A tyrosine sits in a loop just past a mostly hydrophobic strand of the target, an NADPH-dependent FMN reductase domain-containing protein from Gluconacetobacter tumulisoli. The starting design, a 68-residue minibinder, touches this tyrosine, pairs its first strand with that target strand, and lays its second helix against nearby nonpolar residues.

Target sequence: MASSLPITRTSARGGFPEPVAQLRQKIATADGVLIATPEYNYSFSGILKNAIDWVSRPPDQPFKDKPVAIMGASASLFGTVRAQMHLRQVFVYLDAKLLQRPEIIVPDASHKFDAEGHLTDAATRDLLRTWLVAFEQWIRRLTP

Starting binder: MSKIVIIAQALGEPEEESVDDGISILTYDPDADDDETPEERAERIESRPDVANAILALVAVEALRALR

All structures and outcomes here are computational predictions, assessed at the interface, and none is measured. Each mutant is built on the baseline, the best design so far, and compared with it. Swaps are always in the binder.

The predicted affinity of the I4H, E16S, A63P mutant comes out far behind the baseline. Binder Ile4 rests against target Gly32, Leu34 and Phe135, while Glu16 and Ala63 make little contact. The mutant cannot be placed reliably. A polar histidine in a greasy spot or a proline within a helix could each be responsible.

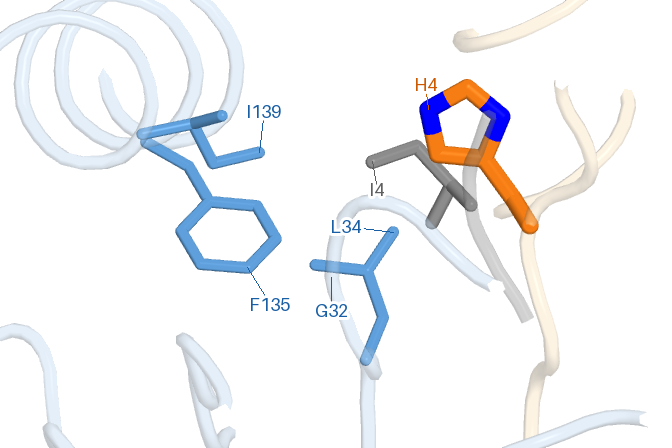
I4H beside target Gly32, Leu34, Phe135 and Ile139, with the old side chain gray, the new one orange and target residues blue. In every panel, a dashed line is a polar contact in that particular model; the discussion ignores those that don't recur across predictions.

Per the model, I7A probably impairs recognition of the target. Binder Ile7 leans on target Val33 and forms backbone hydrogen bonds with Leu34 and Ala36. Alanine could make the same bonds, yet no dependable complex emerges, suggesting that the pairing needs side-chain bulk too.

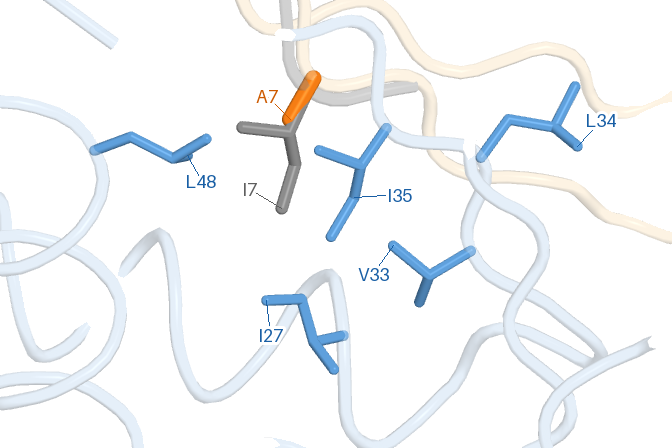
I7A with target Ile27, Val33, Leu34, Ile35 and Leu48.

Relative to the baseline, S24V seems to leave predicted complex formation unaffected. Neither serine nor valine at this third-strand position holds a contact with the target, and the swap is not kept.

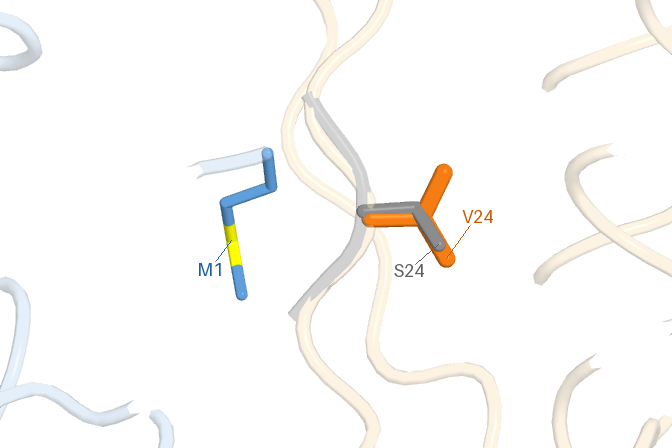
S24V with target Met1.

The D20H mutant is classed as affinity-reducing in the prediction. Binder Asp20, in the second strand, only grazes target Ser4, and the mutant's placement is uncertain. So faint a contact does not explain the loss.

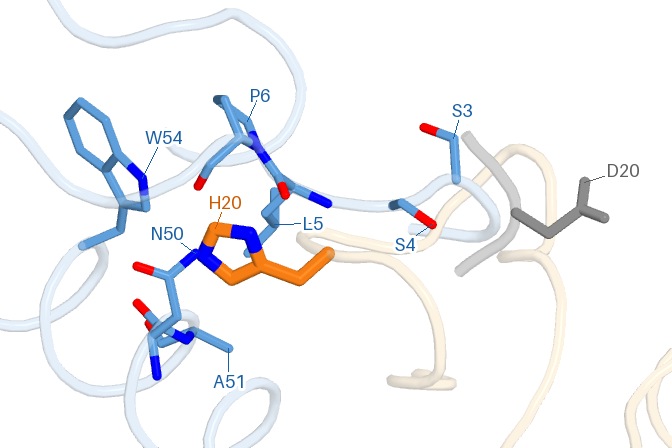
D20H laid onto the earlier design's pose, with target Ser4, Asn50 and Trp54 among the residues drawn.

The computed affinity of V5F comes out ahead, making it the new baseline. In the binder's first strand, valine touches target Lys26 and Ala30. Phenylalanine instead meets Leu23, Lys26 and Ile27 on a target helix, keeping the backbone bonds to Gly32 and Leu34. The ring plausibly covers this nonpolar surface better. The binder also shifts: its Glu16 gains a salt bridge to target Lys26, while its Lys3 and Gln9 lose hydrogen bonds to target Thr29 and Ala36.

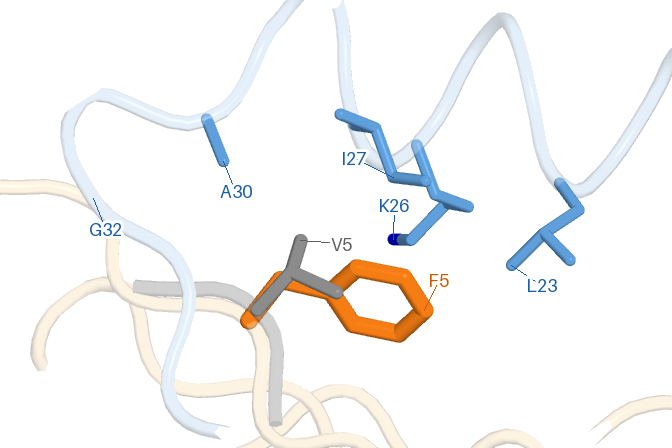
V5F with target Leu23, Lys26, Ile27, Ala30 and Gly32.

Per the model, I6A, A10E and G12K together probably impair recognition severely. Binder Ile6 contacts target Leu34, Ala10 contacts target Ile47, and Gly12 has no regular partner. The mutant has no trustworthy pose. Lost strand packing, a charge beside Ile47 and a less flexible loop are all possible causes.

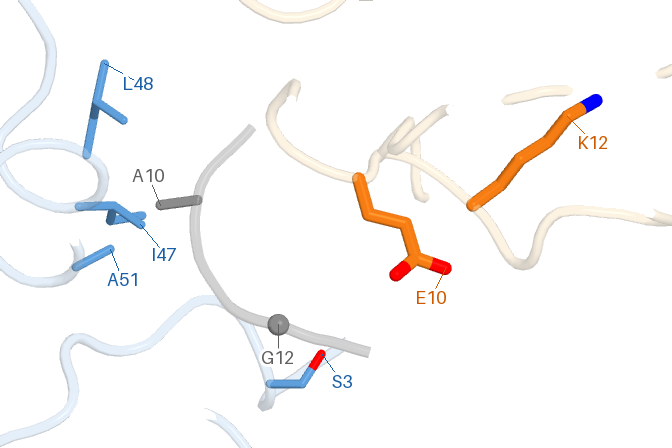
A10E and G12K laid onto the earlier design's pose, with target Ser3, Ile47, Leu48 and Ala51.

Against the baseline, L56A is predicted to strongly disfavor complex formation. Binder Leu56 reaches from the second helix to target Met71 and Gly72, and with alanine no convincing arrangement is found. Leucine probably anchors the helix by filling space that a methyl group cannot.

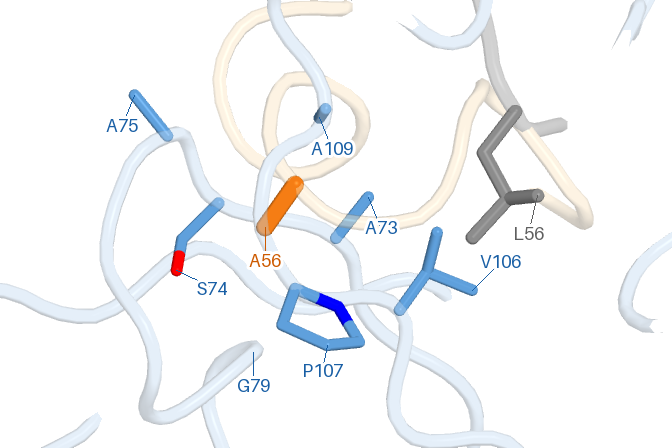
L56A laid onto the earlier design's pose, with target residues including Ala73, Ser74 and Val106.

The mutant combining F5W, E16D and A42Y is classed as sharply reducing predicted affinity. In the baseline, Phe5 and Glu16 engage the target helix around Lys26, and Ala42 touches target Ser110. The mutant's contacts cannot be read with confidence. Either larger ring might crowd the interface, and aspartate might fall short of the salt bridge.

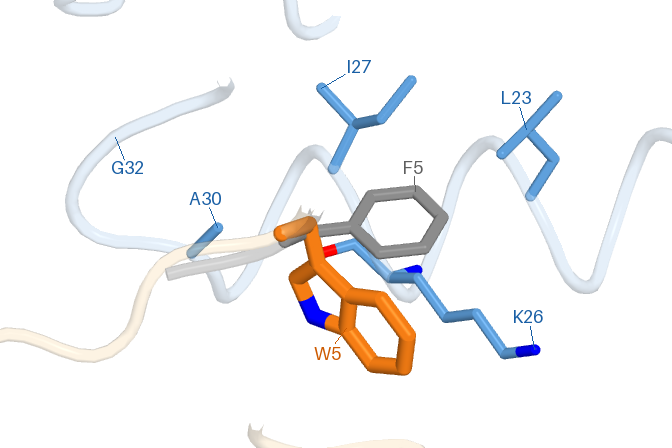
F5W with target Leu23, Lys26, Ile27, Ala30 and Gly32.

The modelled affinity of Y28W comes out even with the baseline. Neither aromatic side chain engages the target steadily from this binder loop. Elsewhere, binder Asn53 gains packing against target Ala73, and binder Ile7 loses target Ile27. Tyr28 stays.

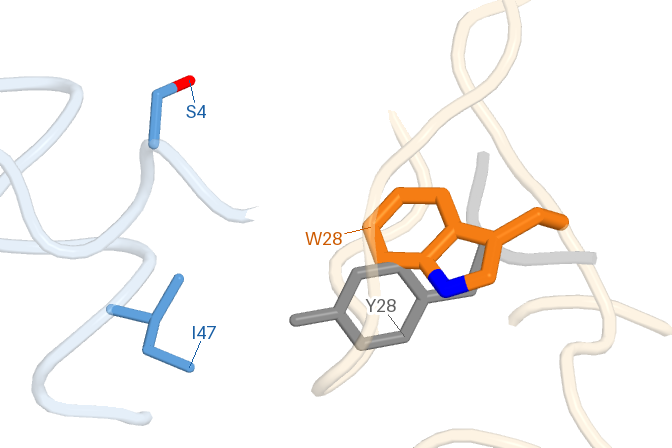
Y28W with target Ser4 and Ile47.

Per the model, A10G, R41Y and P49V together probably do great harm to recognition. Binder Ala10 touches target Ile47, Arg41 hydrogen-bonds to the backbone of target Ala115, and Pro49 lies against target Tyr40. None of the replacements keeps a steady contact, and the binder moves, losing its salt bridge to target Lys26. This mutant alone cannot apportion the blame.

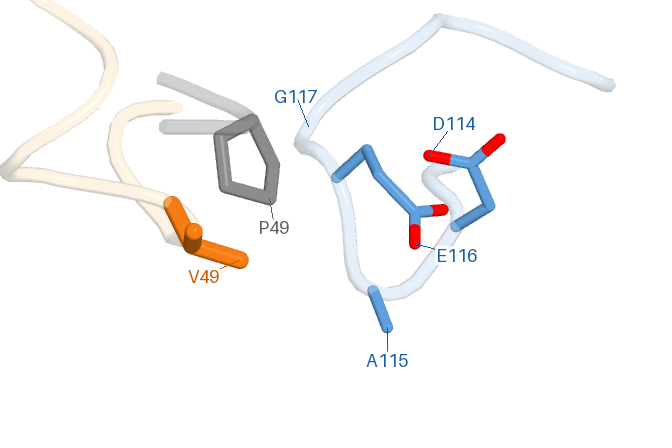
P49V, with the old binder laid onto the new pose and target Asp114, Ala115, Glu116 and Gly117 drawn.

Relative to the baseline, S2L, F5V and N53D seem to heavily disfavor the modelled complex. Binder Ser2 hydrogen-bonds to target Glu136, and binder Asn53 to the backbone of target Thr37 and Ala73. Leucine and charged aspartate side chains cannot donate such bonds, and valine gives up the ring against target Leu23 and Ile27. Any of these may explain why no reliable pose appears.

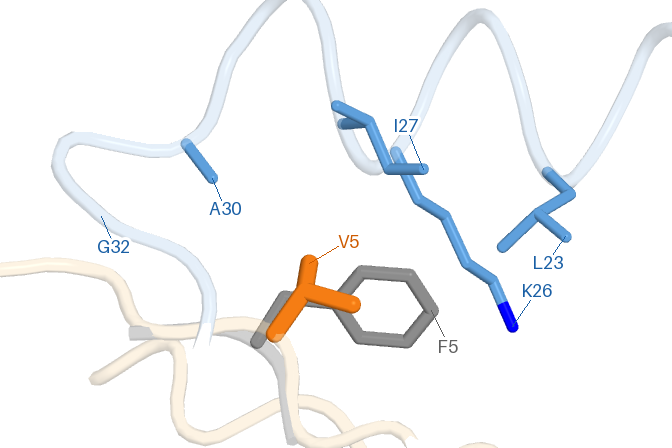
F5V with target Leu23, Lys26, Ile27, Ala30 and Gly32.

The A10G, E16Y, I55L mutant is classed as affinity-enhancing in the prediction, and all three swaps join V5F in the baseline. Binder Tyr16 gives up the salt bridge but lies against target Gln22 as well as Lys26. Gly10 loses target Ile47, and Leu55 keeps target Phe113 but not Gly117. Binder Gln9, Leu56 and Val59 gain target Leu48, Val106 and Leu128, respectively. Broader coverage of the target helix by tyrosine may help, though no swap is isolated.

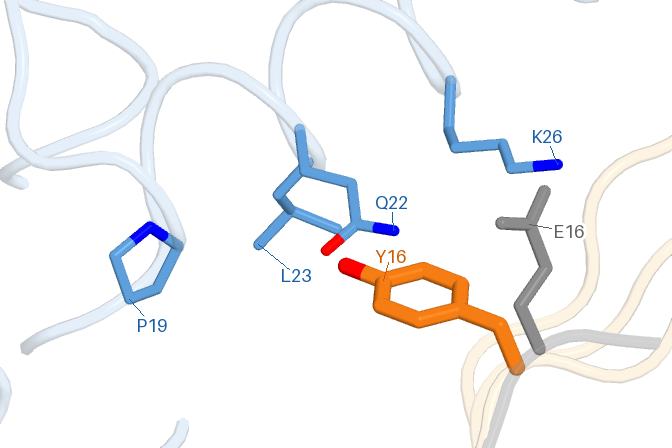
E16Y with target Pro19, Gln22, Leu23 and Lys26.

The expected affinity of I25L comes out ahead, and the swap is carried forward. Neither side chain at this third-strand position touches the target consistently. Binder Asn53 gains packing against target Ala73, while Arg41 loses a hydrogen bond to target Asp114 and Leu56 loses target Val106. These contacts do not clearly explain the gain.

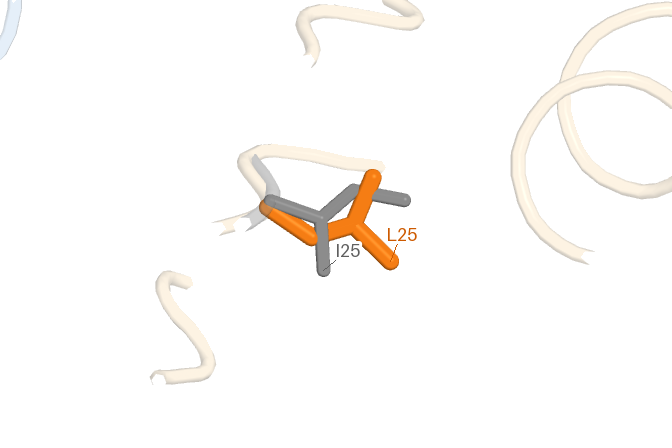
I25L, with no target residue near enough to draw.

Per the model, K3L probably impairs recognition badly. Binder Lys3 makes backbone hydrogen bonds with target Asp31 and Gly32, whereas leucine loses them and settles against Gly32 and Phe135. Binder Ser2 also lets go of target Glu136 and Ile139, and Ile4 of target Leu34. The greasy side chain may pull the end of the strand out of its pairing.

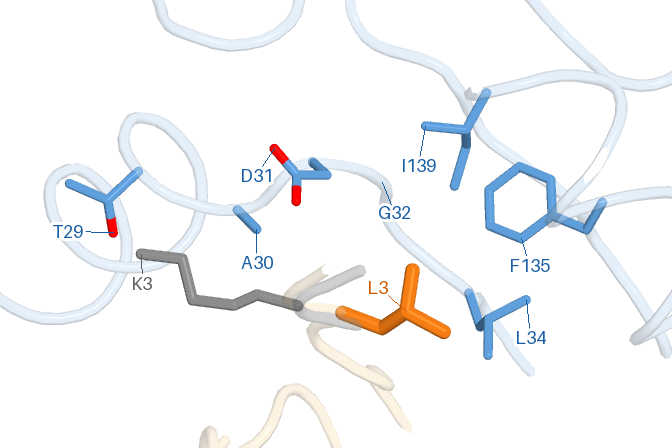
K3L with target residues including Asp31, Gly32, Phe135 and Ile139.

Relative to the baseline, P49V alone is predicted to disfavor complex formation. Proline, in the binder's second helix, meets target Tyr40, and valine does not. The binder shifts, bringing its Pro30 onto target Pro38 and Tyr40 while its Leu11 leaves that tyrosine. Proline rings often sit well against aromatic faces, which may be what valine fails to replace.

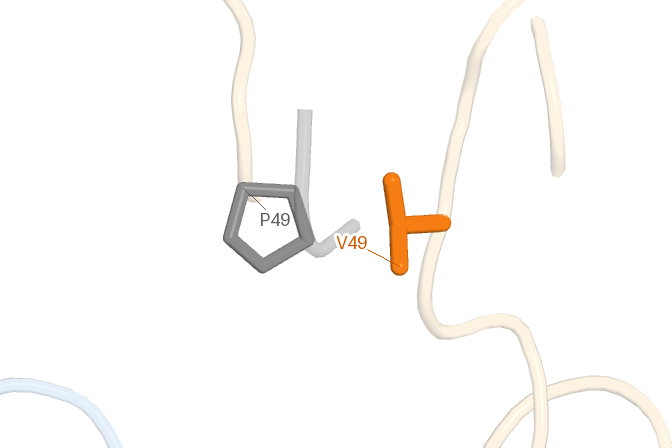
P49V, with the old binder laid onto the new pose and no target residue near enough to draw.

The A42L mutant is classed as greatly reducing computed affinity. Alanine, in the binder's first helix, touches target Ser110, but leucine finds no lasting partner. Binder Gln9, Leu11 and Arg41 also lose contacts with target Leu48, Tyr40 and Phe113. The position seems to suit a small residue, consistent with the earlier mutant containing A42Y.

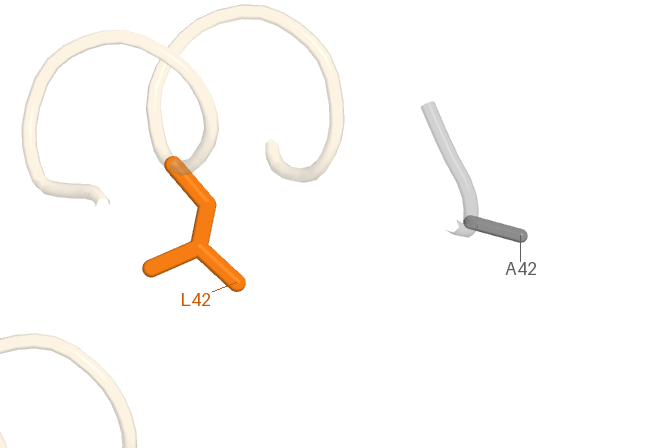
A42L, with the old binder laid onto the new pose and no target residue within drawing range.

The best design overall carries V5F, A10G, E16Y, I25L and I55L. It is predicted to bind far better than the start, with a confidently modelled interface.

Final binder: MSKIFIIAQGLGEPEYESVDDGISLLTYDPDADDDETPEERAERIESRPDVANALLALVAVEALRALR

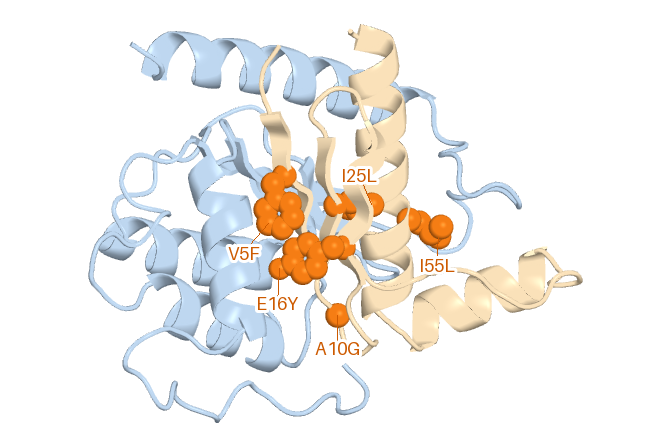
The whole final complex, target pale blue and binder pale orange, with side chains that differ from the start as orange spheres.

The predictions favor a binder strand that pairs with the target backbone from Asp31 to Ala36, with Ser2 and Lys3 at its start and bulky hydrophobic residues at positions 4, 6 and 7. Against the target helix from Gln22 to Ile27, they favor phenylalanine at binder position 5 and possibly tyrosine at 16. Away from the interface, leucine is preferred to isoleucine at 25.

On the binder's helices, the favored pattern is a small Ala42 against target Ser110, Pro49 against target Tyr40, and a full-sized leucine at 56 against target Met71 and Gly72. Hydrogen bonds from binder Arg41 and Asn53 to the target backbone look worth keeping, though neither is tested alone. The predictions argue against trimming binder Ile7 or Leu56 to alanine, enlarging Ala42, putting valine at 49, histidine at 20 or leucine at 3.